# Minibinder mutations against a thioesterase domain-containing protein

The target was a thioesterase domain-containing protein from saccharomyceta.

Target sequence: MAALKFVRSVWESFRATSGVEPRLIDGLKITAAEPGKVNFELPIEKQHTNRLGILHGATLATIVDTSGSLALASRGLYSTGVSTDLSVTYLNSGGKVGDLLKGEVVCDKFGKTLAYTAVRFMNKNNEIVARGSHTKFVAAAWKDERNITDQLKPEVSESQASEATRTSFPKVK

Starting minibinder: GVVRLSDNTLLFIYPDDGKLTDAEKMVRSIDAADEEFGPGPPELRFRRAPDGFIYITVRYPEPQ

Modelled complex:
Amino acid sequence: MAALKFVRSVWESFRATSGVEPRLIDGLKITAAEPGKVNFELPIEKQHTNRLGILHGATLATIVDTSGSLALASRGLYSTGVSTDLSVTYLNSGGKVGDLLKGEVVCDKFGKTLAYTAVRFMNKNNEIVARGSHTKFVAAAWKDERNITDQLKPEVSESQASEATRTSFPKVK
Amino acid sequence: GVVRLSDNTLLFIYPDDGKLTDAEKMVRSIDAADEEFGPGPPELRFRRAPDGFIYITVRYPEPQ
């Protein structure tokens, strides 16, 4: 709950200050967030598509850029750093007008100087249509007084919580 | 500037001067590459270099 509220507030700040991103991906909705992971959706509309009527590569690149920042926001950074490297790999058709694009972005590493995120995109059938990676320089972002990084630490994993029922194992297997 | 690296790849070079956002640079690069190679699923790589420039490579599937 705290992560979702904070991520949404950072998204609103992007929409208030960005020129291209608010118009192109204004319909993007953040559906879930926890420390280090954000889920989102975009209903595909005409402005998102190319001349063939399918999801434009530029739309996906815009989301890779923005979603990396949202993943860092889920760890409590309000000012989410500066992009140093970014890649987008297009795997399948992303869909047409009326289709729903789904995404999940994770923060793979949350360092003092650099942070690394990865995003994957799925169609309505949960088939992967694209993926991206995004490295951000975050050293200055740690100084922002609006940060809540102490509040948004990853929780102890469910495997640790269920350890009493797990046999030791190397399995074996 | 724009450099043709191969039959299916363009390199776009932008000054890192804040006049365009990173997303605007990527959008313009993909749009220009679509005009050159036709619409299709590109691969994009963005790099912010210490030399003061941003390098964006857009690569399309190899033509037959």

All structures and binding outcomes here were estimated by computation, and none has been measured.

## The binder's third strand

The first candidate was R45->L + R48->N. Binder R45 lay against target S87, while R48 covered target V82 and T84, hydrogen-bonded to the S83 backbone and paired backbones with T84. From what the model says, the pair likely diminished binding greatly. No reliable complex emerged, so neither loss could be singled out, and the starting sequence remained the working design.

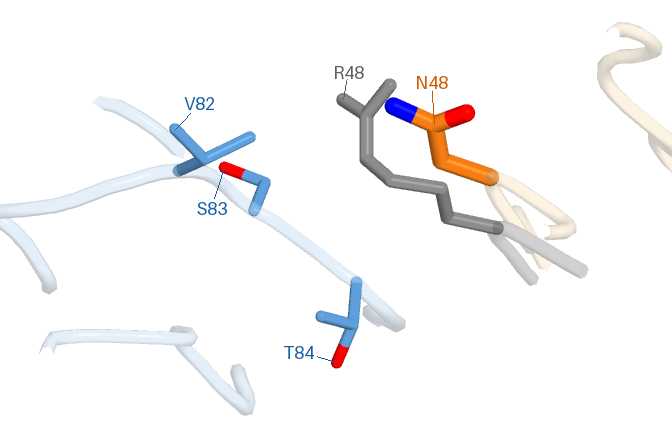
R48->N beside target V82, S83 and T84, with the old side chain gray, the new one orange and target residues blue. Only one of the repeated predictions is pictured each time, with dashes for its possible hydrogen bonds; the description keeps to bonds found in a majority of the models.

E24->T + R48->L replaced that arginine again, along with a helix glutamate resting on target V20. Under these mutations, predicted binding was far worse, and the binder's position was uncertain. Leucine offers no side-chain hydrogen bond to target S83, which may have contributed.

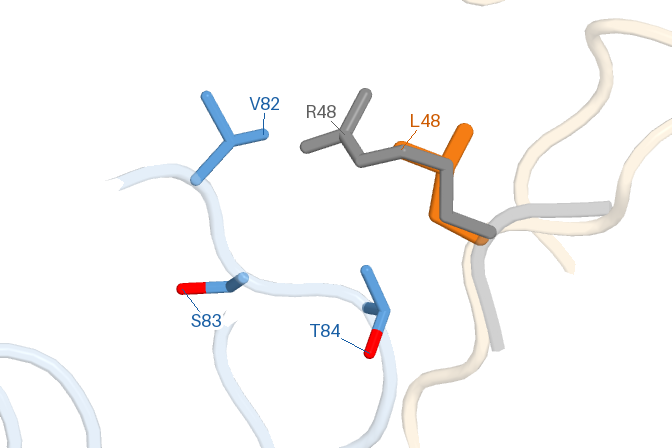
R48->L near target V82, S83 and T84.

E43->K reversed the charge of a strand residue touching target T89. Our calculations indicated that it strongly disfavored complex formation. The lysine only grazed target V88, T89 and Y90. With no salt bridge lost, the contacts explained little, though a positive charge may suit this spot poorly.

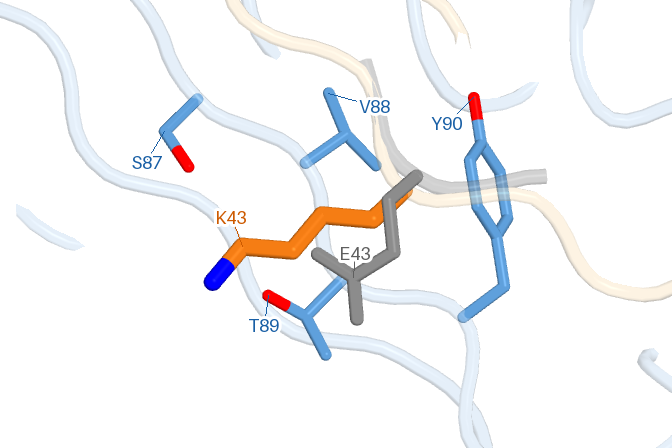
E43->K alongside target S87, V88, T89 and Y90.

T21->S + E43->K + R48->F changed both those strand positions and a loop threonine that brushed target E21. According to the prediction, the binder became far worse at holding the target, with no dependable placement. E43->K had been costly alone, so the phenylalanine could not be judged.

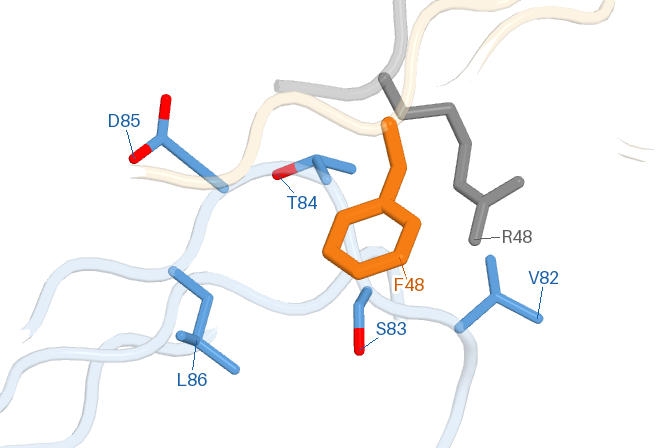
R48->F with target residues V82 through L86.

## The helix and the strand beside it

In D31->K + E43->D, helix residue D31 had been hydrogen-bonded to target H56, and E43 had touched target T89. Introducing the pair gave a predicted improvement in binding, and it became the working design. K31 scarcely reached H56, while D43 kept the T89 contact and hydrogen-bonded to the target's Y90 backbone. Binder E24 and P42 loosened from target V20 and Y90, respectively. The new bond may have helped, but neither mutation was isolated.

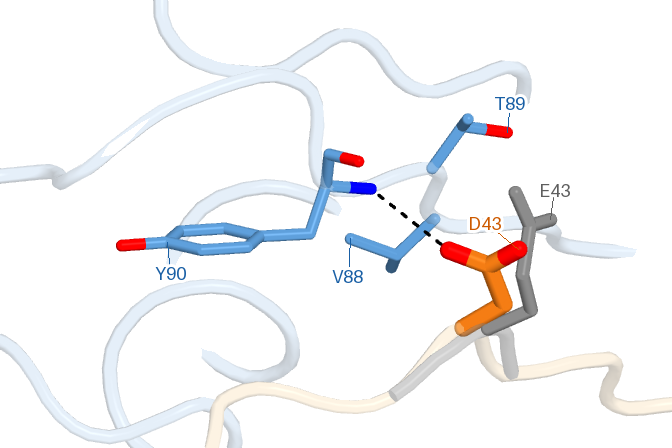
E43->D next to target V88, T89 and Y90.

Next came T21->I + A23->S + M26->K. Binder T21 had no consistent partner, A23 skimmed target D65, and M26 nestled against target A61, D65 and L86. The model suggested that this set likely diminished binding. I21 grazed target V20, S23 touched V20 and hydrogen-bonded to D65, and K26 formed a salt bridge with D65 but lost A61. Perhaps the new polar bonds did not repay the cost of stripping water from a lysine in a partly hydrophobic site.

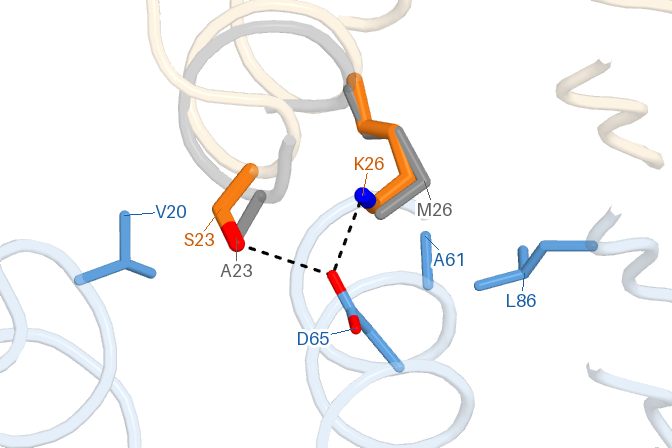
M26->K and A23->S among target V20, A61, D65 and L86.

D43->A removed the carboxylate from the residue contacting target T89 and the Y90 backbone. Under this mutation, computed binding was worse. Alanine lost both contacts and only brushed target V88, although binder P42 regained target Y90. Together with the lysine result, this suggested a preference for an acid at 43.

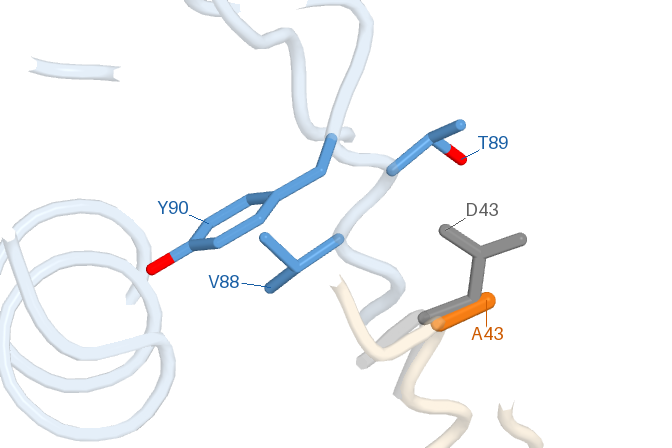
D43->A beside target V88, T89 and Y90.

D22->E + I30->V + R48->Q altered an aspartate near the like-charged target D65, an isoleucine lying over target G57 and A58, and the arginine spanning target V82 to T84. The calculations indicated that this strongly disfavored the complex, which could not be modelled with confidence. Every R48 replacement had now gone this way, implicating the arginine, though always alongside other mutations.

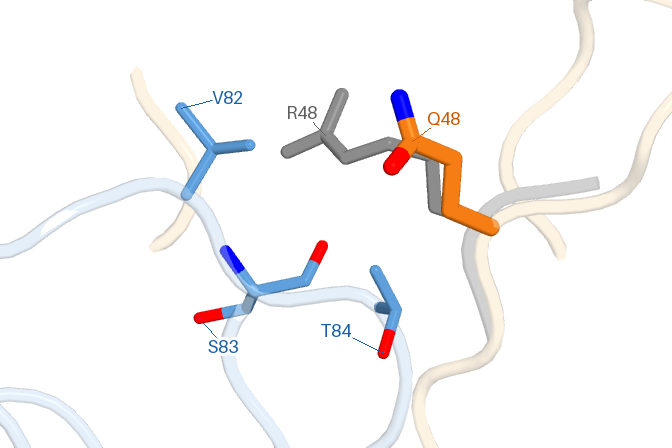
R48->Q near target V82, S83 and T84.

In T21->L + K31->T + D34->T, binder T21 had no regular contact, K31 hardly reached target H56, and D34 formed a salt bridge with target R51. The prediction made this binder far worse at holding the target, and its placement was unresolved. Losing the salt bridge was a plausible but unproven cause.

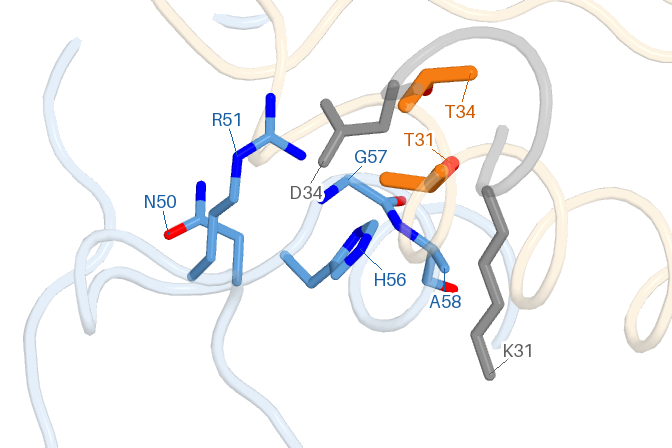
K31->T and D34->T, with the variant laid onto the earlier design's pose, near target N50, R51, H56, G57 and A58.

A23->V + K25->L + P42->Q changed residues with little hold: A23 skimmed target D65, K25 had no steady partner, and P42 grazed target G57 and Y90. Introducing them improved predicted binding, and all three entered the working design. V23 fitted against target E21, T62 and D65, while L25 stayed uninvolved and Q42 made only glancing contacts. Binder P39 gained target N50, and M26 lost target D65. Valine filling spare room was the most visible explanation, though it was not tested alone.

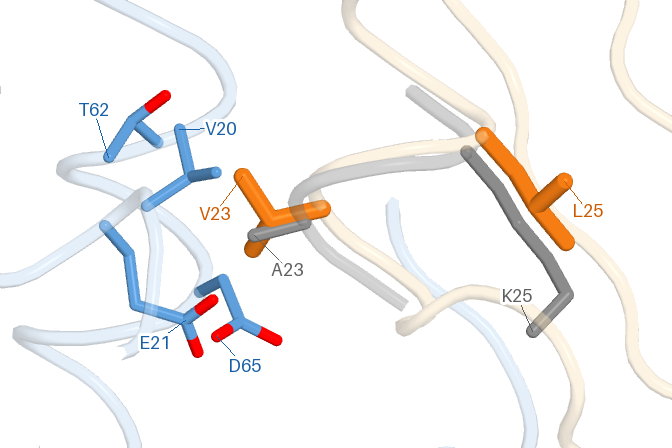
A23->V and K25->L with target V20, E21, T62 and D65.

## The helix end and the loop after it

D34->K reversed the charge of an aspartate that, in this working design, hydrogen-bonded to target H56. From what the model says, it likely weakened binding sharply. The lysine only skirted target N50, R51 and H56. Binder P39 lost target N50 and R51, and I30 lost target G57, though D43 gained a hydrogen bond to target T89. Repulsion from R51, plus the missing H56 bond, probably unsettled this region.

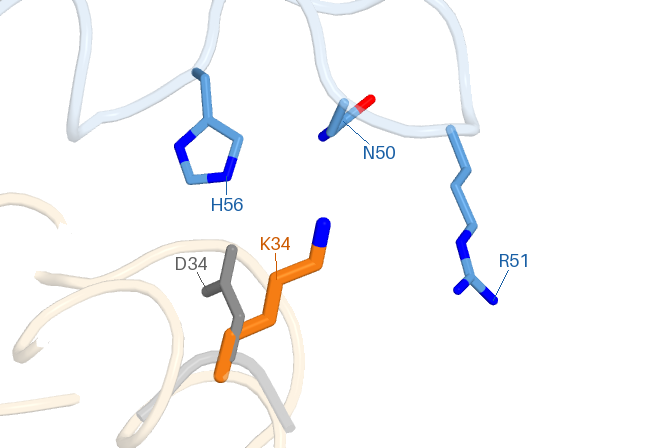
D34->K facing target N50, R51 and H56.

For E35->L + P41->S + R47->Q, binder E35 had brushed target R51, P41 had leaned on target Y90, and R47 had skimmed target T84 and D85. Under this set, modelled binding was much worse. L35 found no partner, while S41 and Q47 kept similar contacts. Binder I30, P39 and R45 slipped from target G57, N50 and D85, respectively. Removing an acid near R51 or loosening the loop might have mattered, but the contacts did not settle it.

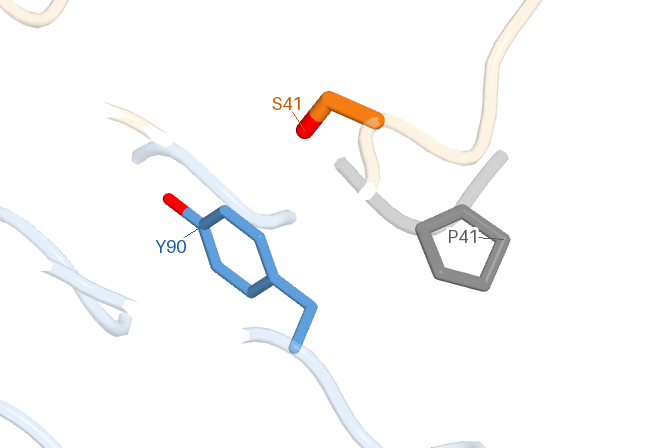
P41->S beside target Y90.

## Along the strand pairing

V23->P + F46->L replaced the valine against target E21, T62 and D65, and a phenylalanine covering target S83, D85 and L86. Our calculations indicated that the pair was roughly neutral toward complex formation, so the working design stood. P23 lost T62. L46 gave up the ring's packing but kept the backbone hydrogen bond to target L86, which may matter more.

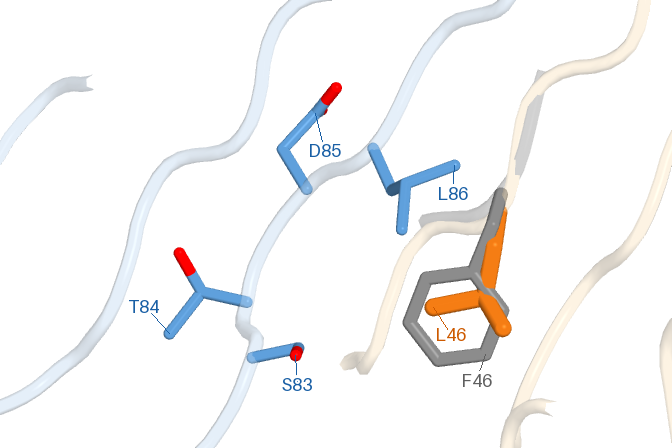
F46->L over target S83, T84, D85 and L86.

P41->L + Q42->I + F46->L changed that phenylalanine, the proline on target Y90 and the glutamine grazing target G57, V88 and Y90. According to the prediction, the binder was about as good as before at holding the target, and nothing was carried forward. L41 still touched Y90, I42 paired backbones with it, and L46 kept only its backbone bond. The longer strand pairing may have offset the lost packing.

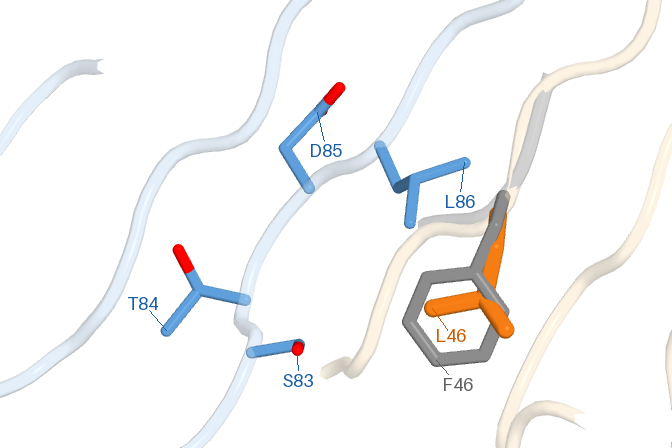
F46->L with target S83, T84, D85 and L86.

K19->A + Q42->I + F46->L repeated the mutations at 42 and 46, kept P41, and shortened a loop lysine with no steady target contact. Introducing this set brought a predicted decline in binding. A19 stayed uninvolved, I42 touched target G57 and paired with Y90, and L46 again retained just its backbone bond. These contacts did not account for the difference from the previous candidate.

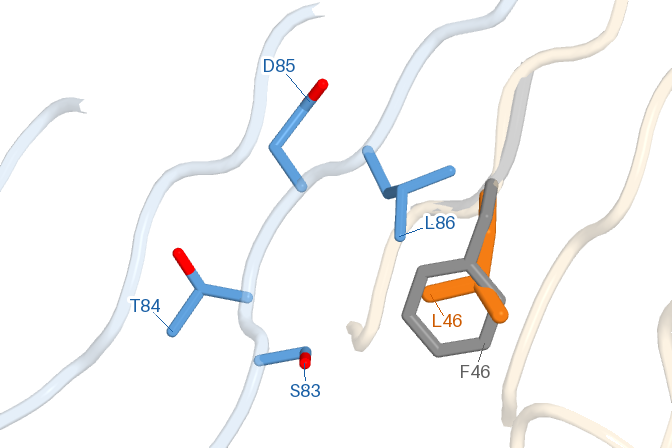
F46->L alongside target S83, T84, D85 and L86.

D34->E + P41->W + Q42->Y enlarged the aspartate bonded to target H56, the proline on target Y90 and the lightly engaged glutamine. The model suggested that this likely diminished binding severely. E34 kept the H56 bond and Y42 paired backbones with Y90, but W41 lay against target G57 instead of Y90. Binder I30 lost G57, and P39 lost target R51. The bulky rings may have crowded the loop.

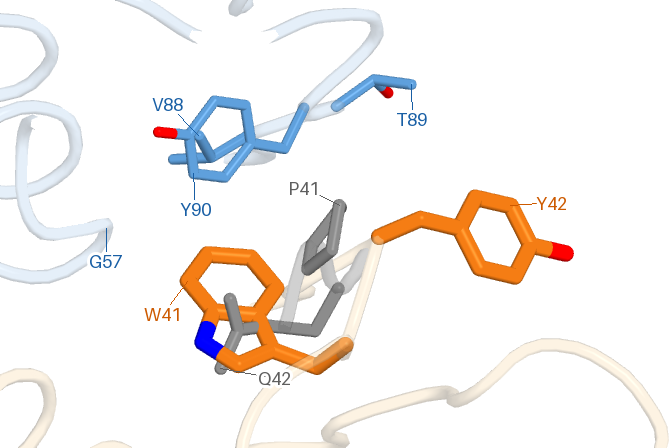
P41->W and Q42->Y, with the old binder laid onto the new pose, near target G57, V88, T89 and Y90.

D43->E restored the original glutamate where aspartate touched target T89 and hydrogen-bonded to the Y90 backbone. Under this mutation, predicted binding was better, and it was kept. E43 only brushed target V88 and Y90, so its own contacts did not explain the gain. Evidently the aspartate's hydrogen bond was dispensable here, and the earlier improvement may have owed more to D31->K.

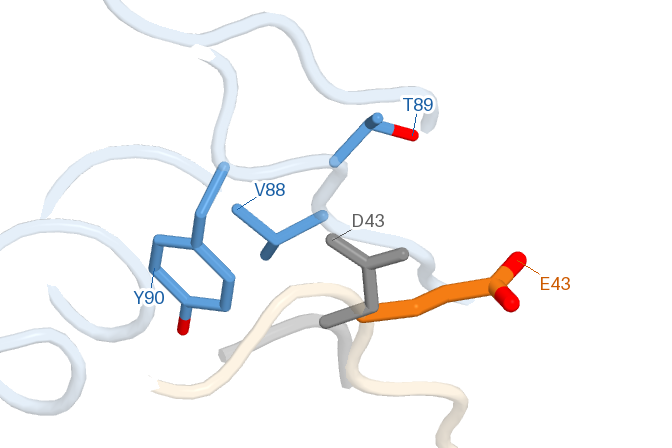
D43->E next to target V88, T89 and Y90.

## The whole interface

That candidate was the best overall. It differed from the start by A23->V + K25->L + D31->K + P42->Q and had far better predicted binding, with a confidently modelled interface.

Final minibinder: GVVRLSDNTLLFIYPDDGKLTDVELMVRSIKAADEEFGPGPQELRFRRAPDGFIYITVRYPEPQ

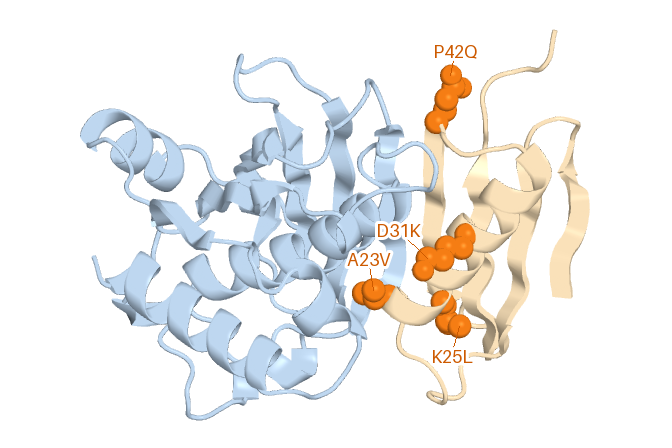
The whole final complex, with the target pale blue, the binder pale orange and side chains that differ from the start as orange spheres.

The predictions favor a binder strand that pairs with the target's, with positions 42, 44, 46 and 48 making backbone hydrogen bonds to target Y90, V88, L86 and T84. They favor keeping arginine at 48, and R45 supplied a salt bridge to target D85 in the final model. Position 46 sometimes tolerated leucine, with no gain over phenylalanine.

On the helix, they favor nonpolar side chains: V23 against target E21, T62 and D65, M26 on target L86, and V27 and I30 over target A58. In the loop, P39 covered target N50 to L52, and P41 met target Y90. Acids are favored at 34, near target R51 and H56, and at 43, where glutamate did best in the final background.

The clearest things to avoid are lysine at 34 or 43 and alanine at 43. Replacing R48, putting lysine at 26 or placing large aromatics at 41 and 42 also looked unfavorable, though only in combination with other mutations.